Side-chain substitutions in a nanobody against ribosomal protein uL23

The target was the bacterial large ribosomal subunit protein uL23: MDARDILIRPLITERTTELMAEGKYVFVVAKAANKIEISKAVSDIFKVKVESVNTVNVLGKVKRMGRSIGKRSDYKKAIVKLAAGETIEFFEA

The starting nanobody, numbered sequentially along the chain, was: EVQLVESGGGLVQAGESLRLSCAASGSTAGIYQYGWYRQPPGKQREGVAAIYDGGYLMYAESVKGRFAISKANAKNTVYLQMNSLRPEDTAVYYCKVKTKTNSYWGQGTQVTVSS

The predicted pose of the binder on its target:
């Protein structure tokens, strides 16, 4: 699986922005991607050393849309911890 | 040292398109990220789009589907194609590049979208 296919997008929220100060970066990733593939993809794309990867499957929430009810898609996220001194700069610089 | 030359800004009407260019020169071999940022009037600078070594792309949610970033590797030039422009896209647009040790910014180019 190509590194571009593994990392779908960074997940940037107020909470995940706080994690960046701890050297942790959160991505939405392909459901089929494993920790090893995610680690390599982040390292290759951002030119950083990855210390560890944790993944979480996130279940879609039910939402009301007027008189109808829908469920958002499930997704997988990865919490990637970088080696000391490494950073990734997204759009928050 | 990296030098950035931006071009392509201007005044357009809503719904029109513009293409921004940013040519990088100098010590460009270490650049692994090219990006576009913008600063709307009276607001903080915000990210628009980025392209990483190997072709990984990122877009701000507000521009997905309307803007496209691309890079001509032989020219060390990054482009931002801006389609379906809206008045809220009005801003000074900045090119930024990143190496392992430094970030470099262009001087900015004004984009103004009138209704």
């Amino acid at each position: 699986m190509d590194a571009r296919d593994i990392l779908i997008r960074p997940l940037i929220t107020e909470r995940t922005t706080e994690l960046m100060a701890e050297g942790k970066y959160v991505f939405v990733v392909a459901k089929a991607a494993n920790k090893i593939e995610i680690s390599k993809a982040v390292s290759d794309i951002f030119k950083v050393k990855v210390e560890s990867v944790n993944t979480v499957n996130v279940l879609g929430k039910v939402k009301r849309m007027g008189r109808s009810i829908g469920k958002r898609s499930d997704y997988k996220k990865a919490i990637v911890k970088l080696a000391a001194g490494e950073t990734i700069e997204f759009f928050e610089a | 040292e990296v030098q950035l030359v931006e071009s392509g800004g201007g005044l357009v009407q809503a719904g029109e398109s513009l293409r921004l260019s940013c040519a990088a020169s100098g010590s460009t071999a270490g650049i692994y990220q090219y990006g576009w940022y913008r600063q709307p009037p009276g607001k903080q600078r915000e990210g628009v789009a980025a392209i990483y070594d190997g072709g990984y792309l990122m877009y701000a949610e507000s521009v997905k589907g309307r803007f496209a970033i691309s890079k001509a590797n032989a020219k060390n030039t990054v482009y931002l194609q801006m389609n379906s422009l809206r008045p809220e896209d009005t801003a000074v647009y900045y090119c930024k590049v990143k190496t392992k040790t430094n970030s470099y910014w262009g001087q900015g180019t004004q984009v103004t979208v009138s209704s």

All structures and binding outcomes described here were computed rather than measured.

The first design made the substitution Y52F in the nanobody's CDR2, where the tyrosine rested against target I45 and F46 and hydrogen-bonded to the backbone of target E89. Predicted binding was stronger, and this became the parent sequence. Phenylalanine gave up the hydrogen bond but kept both nonpolar contacts, suggesting that the ring mattered more than the hydroxyl beside these helical residues.

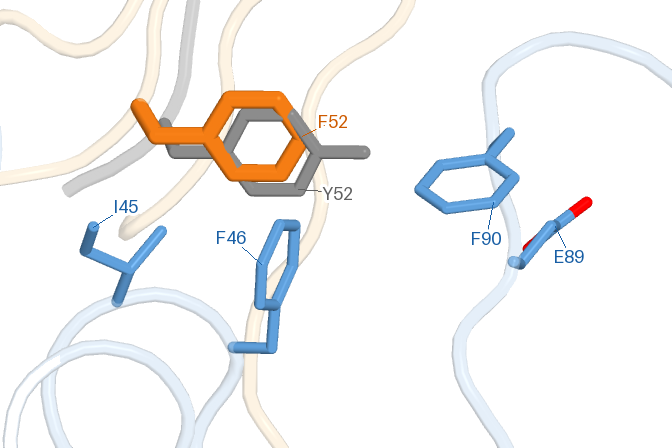
Y52F beside target I45, F46, E89 and F90, with the old side chain in gray, the new one in orange and target residues in blue. Each close-up shows one of several predicted models, with close polar atoms joined by dashes; a bond that most other predictions lack is treated as absent in the text.

In CDR1, Q33I replaced a glutamine that only grazed target E89 in the parent sequence. The result was a large predicted loss, and no reliable binding arrangement emerged. So light a contact explained little, although a branched nonpolar side chain may have been ill suited to an acidic neighbor.

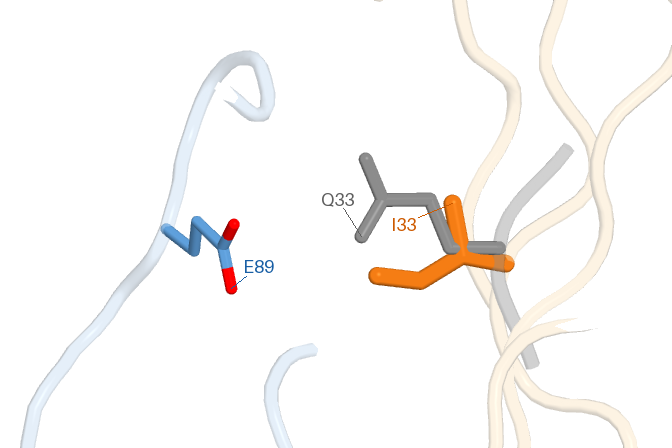
Q33I near target E89.

F52I exchanged the CDR2 ring lying against target I45 and F46 for an aliphatic side chain. The modelled interface deteriorated sharply, and the nanobody could not be placed with confidence. Hydrophobicity alone seemed insufficient without the flat face of a ring.

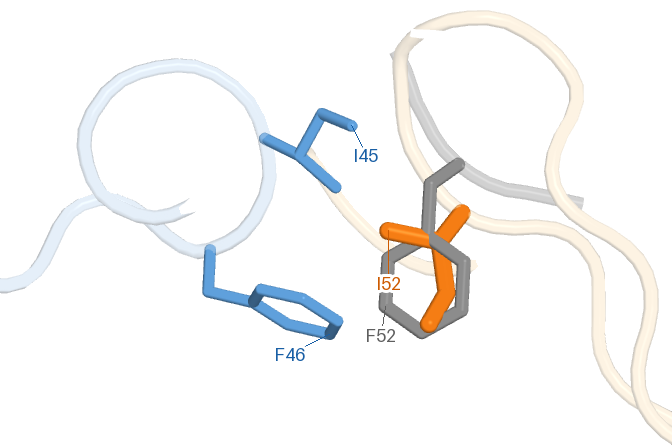
F52I with target I45 and F46.

Further along CDR2, Y56L altered a tyrosine in contact with target L7, I45 and F46. This was computed to be highly unfavorable, with no dependable model of the complex. Leucine probably could not cover the same hydrophobic surface.

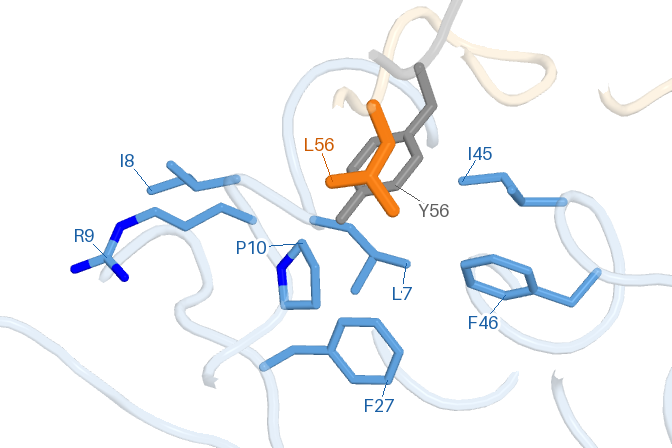
Y56L among target residues including L7, P10, I45 and F46.

Y56V put valine in place of the same tyrosine on target L7, I45 and F46. Predicted binding was far weaker, and the bound position was uncertain. Being shorter still than leucine, valine presumably fell short of the patch.

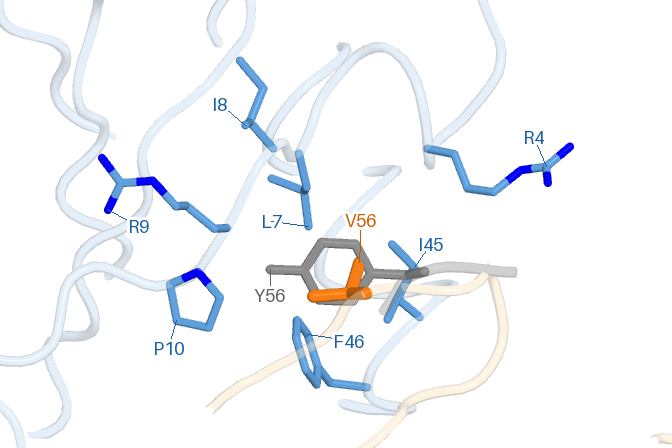
Y56V with nearby target residues including R4, L7, I45 and F46.

Y56F removed only the hydroxyl from the ring touching target L7, I45 and F46. Predicted binding was essentially unchanged, and the parent sequence kept its tyrosine. The phenylalanine contacted target L7, R9, P10, F27 and F46 but no longer I45, while binder D53 lost its salt bridge to target K47. These changes may have offset one another, and the aromatic ring appeared to be the main requirement.

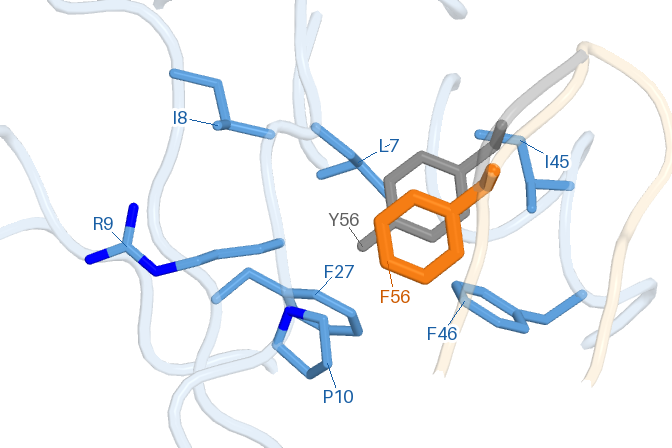
Y56F amid target residues including L7, R9, P10, F27 and F46.

A50P introduced proline at a CDR2 alanine that sat against target F91. A large predicted loss followed, without a trustworthy structure for the pair. Proline restricts the backbone and lacks an amide hydrogen, so it may have distorted the segment leading to binder F52.

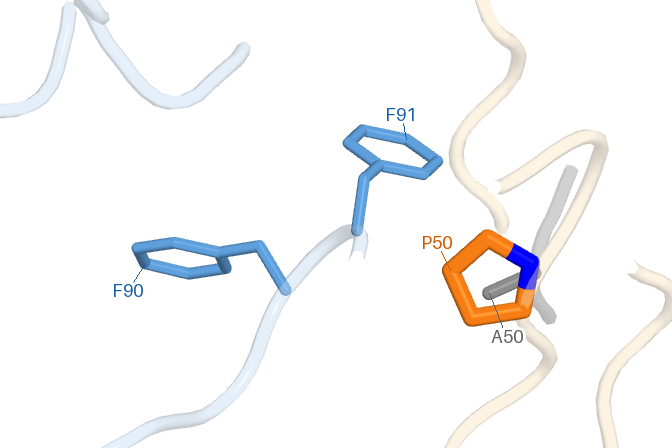
A50P next to target F90 and F91.

In CDR3, K98I replaced a lysine that formed a salt bridge with target E89. The modelled interface deteriorated severely, leaving no well-defined complex. Isoleucine cannot pair with a carboxylate, but its branched, nonpolar side chain might also have disturbed the loop itself.

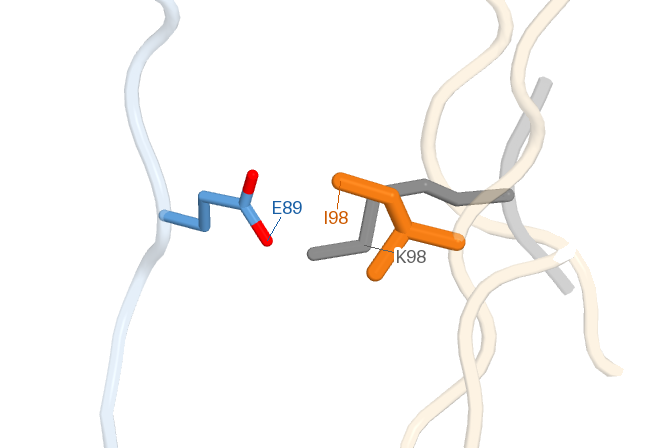
K98I and target E89.

S103D placed a negative charge at a CDR3 position with no persistent target contact. It brought a large predicted gain and joined Y52F in the parent sequence. The aspartate made no lasting contact either, but binder E61 in the framework gained a backbone-to-backbone hydrogen bond with target E92. Binder E46 also came near that glutamate despite their like charges. The benefit was probably indirect, perhaps through a change in how the nanobody was seated.

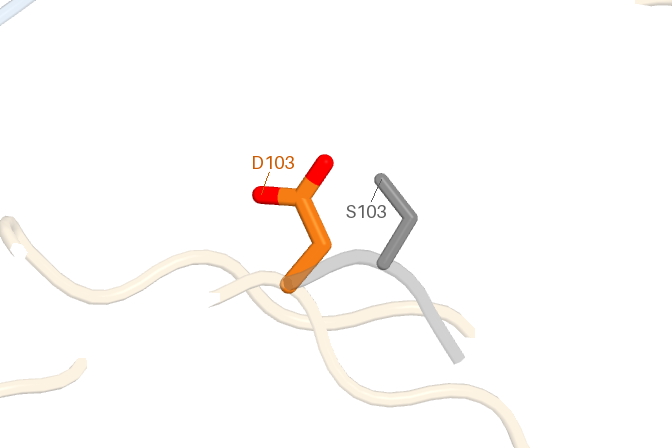
S103D, with no target residue near enough to be drawn.

K98I was then made in this new parent sequence, where the lysine no longer engaged the target consistently. Predicted binding was again much weaker, and no arrangement could be assigned with confidence. Loss of the salt bridge was therefore an incomplete explanation, and the lysine may have supported the conformation or charge balance of CDR3.

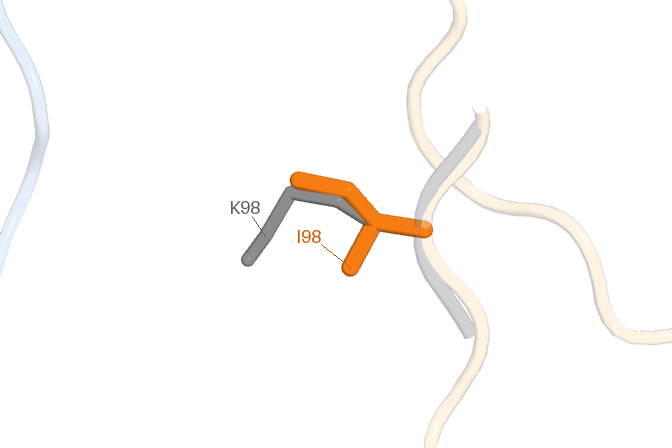
K98I laid onto the earlier design's pose, with no target residue close enough to show.

F52W enlarged the CDR2 ring that met target I45 and F46. The substitution was computed to be strongly unfavorable. Tryptophan kept both contacts, and binder Y56 gained one with target R9. However, binder Y37 lost its packing against target E89, and target E92 lost both its hydrogen bond to binder E61 and its proximity to binder E46. The bulkier ring seemed to fit locally at the expense of the framework contacts.

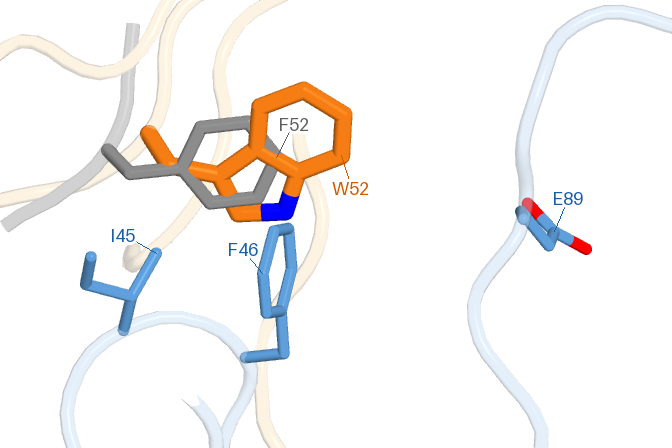
F52W alongside target I45, F46 and E89.

G54S added a small polar side chain to a CDR2 glycine that only brushed target R4. The modelled interface improved, and the substitution was carried forward with Y52F and S103D. Residue 54 now formed a backbone hydrogen bond with target R4. Serine is less flexible than glycine and may have steadied the turn in a suitable conformation.

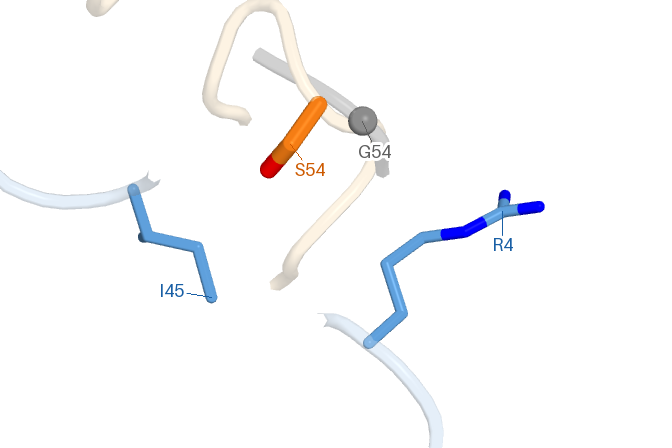
G54S near target R4 and I45.

At the neighboring glycine, also in marginal contact with target R4, the next design introduced G55F. Predicted binding became far weaker. The new ring lay against target A3, R4 and I45, but the salt bridge from binder D53 to target K47 and the hydrogen bond from binder S54 to target R4 both disappeared. Accommodating it probably reshaped the turn, at a cost greater than the added packing repaid.

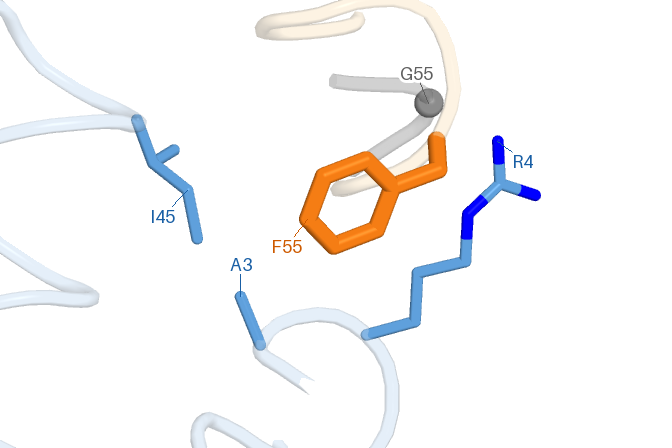
G55F with target A3, R4 and I45.

Y59N shortened a CDR2 residue that made only glancing contact with target F91. There was no appreciable predicted gain or loss, and the parent sequence stayed as it was. Asparagine touched F91 just as lightly, consistent with a peripheral role for this position.

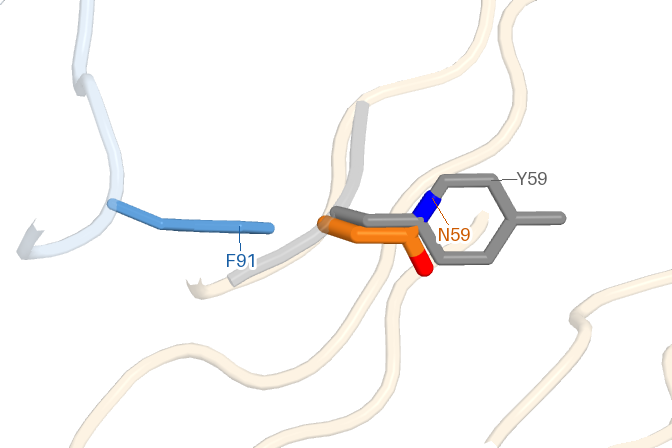
Y59N beside target F91.

Y56I replaced the CDR2 tyrosine that by now lay across target R4, L7, I45 and F46. The predicted loss was large, and no credible bound structure was obtained. Together with the leucine and valine designs, this pointed to a need for a broad aromatic surface here.

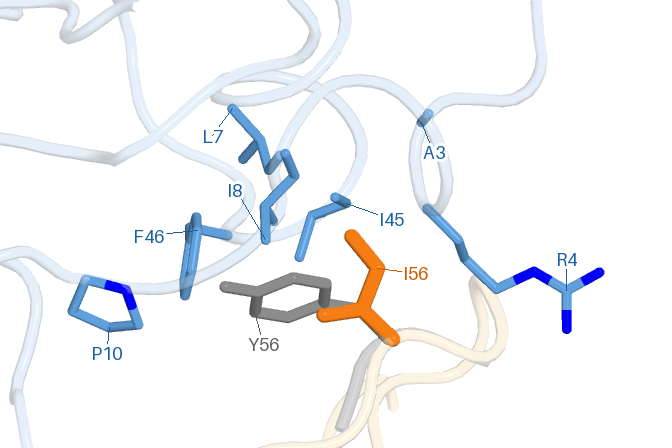
Y56I laid onto the earlier design's pose, with target residues including R4, L7, I45 and F46.

In CDR1, Y34W enlarged an aromatic residue that had no regular contact with the target. The substitution was computed to be roughly neutral and was not retained. Tryptophan likewise found no steady partner on the target, which may be why the extra bulk was tolerated.

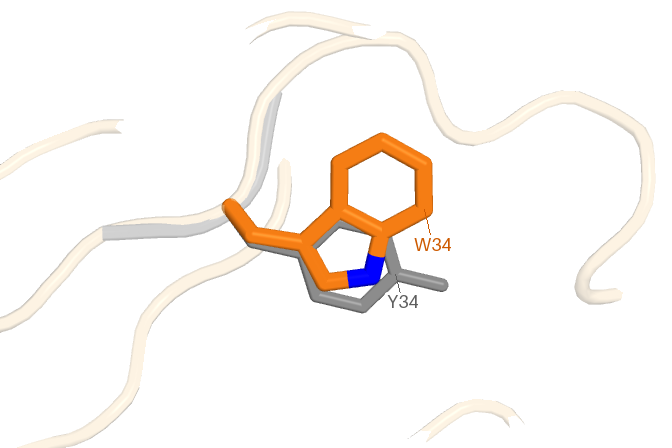
Y34W, with no target residue within drawing range.

D53P replaced the CDR2 aspartate that formed a salt bridge with target K47. The modelled interface deteriorated greatly. The nanobody sat differently on the target, and the proline made no stable contact with it. Either the missing charge pair or the constrained backbone could have been responsible.

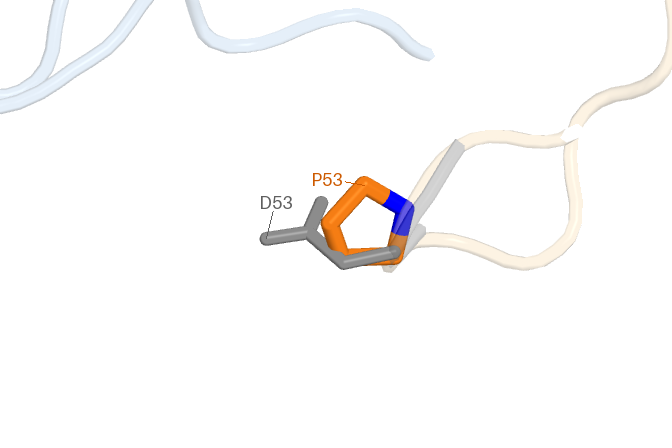
D53P, with the old binder laid onto the new pose and no target residue near enough to be drawn.

F52I was repeated with S103D and G54S present, again removing the ring that contacted target I45 and F46. Predicted binding was much weaker, and the placement of the nanobody was unreliable. The gains elsewhere had apparently not relieved the need for an aromatic residue at this position.

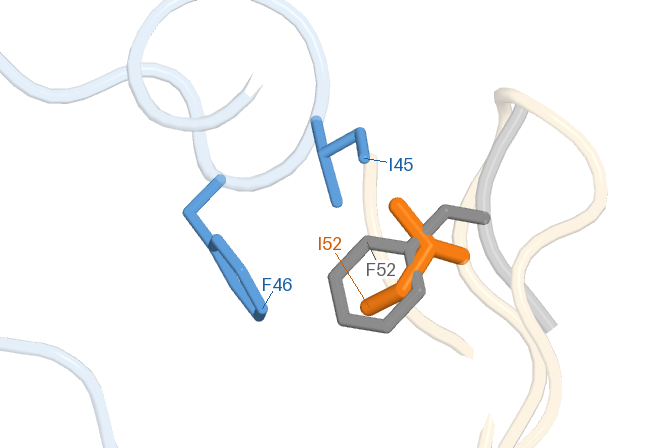
F52I in the later parent sequence, beside target I45 and F46.

The best design overall was Y52F/G54S/S103D, which had a confidently modelled interface and far stronger predicted binding than the starting nanobody. Its sequence was: EVQLVESGGGLVQAGESLRLSCAASGSTAGIYQYGWYRQPPGKQREGVAAIFDSGYLMYAESVKGRFAISKANAKNTVYLQMNSLRPEDTAVYYCKVKTKTNDYWGQGTQVTVSS

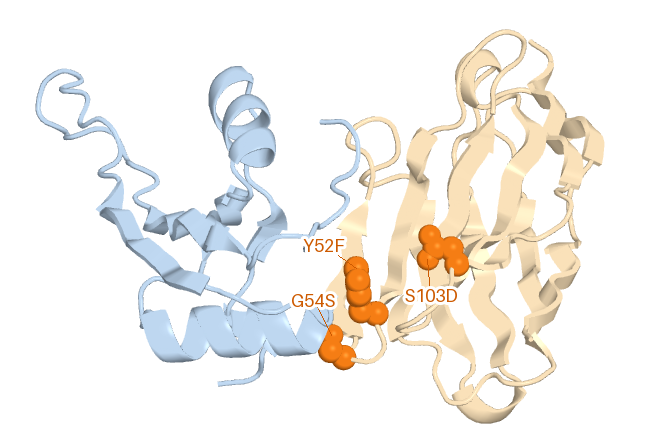
The whole final complex, with the target in pale blue, the binder in pale orange and the Y52F/G54S/S103D side chains as orange spheres.

The predictions favored a binder that covered the target's hydrophobic surface around L7, I45 and F46 with aromatic rings from CDR2. Phenylalanine was the best residue tried at position 52, while tyrosine and phenylalanine served about equally at 56. Binder Y37, A50 and M58 extended the packing to target F91, with M58 also reaching F46 and F90, although Y37 and M58 were never varied.

Polar contacts surrounded this core in the best model. Binder D53 paired with target K47, against which binder Y32 also lay, and target E89 received a salt bridge from binder K96 and a hydrogen bond from binder Y37. Backbone hydrogen bonds linked binder S54 to target R4 and binder E61 to target E92. Serine was preferred to glycine at 54, and lysine at 98 and aspartate at 103 were favored even without steady target contacts.

The predictions disfavored aliphatic replacements at binder positions 52 and 56, tryptophan at 52, phenylalanine at 55, proline at 50 or 53, and isoleucine at 33 or 98. Overall, they favored rings of the fitting size on the hydrophobic patch, presented by a CDR2 turn that kept its polar contacts.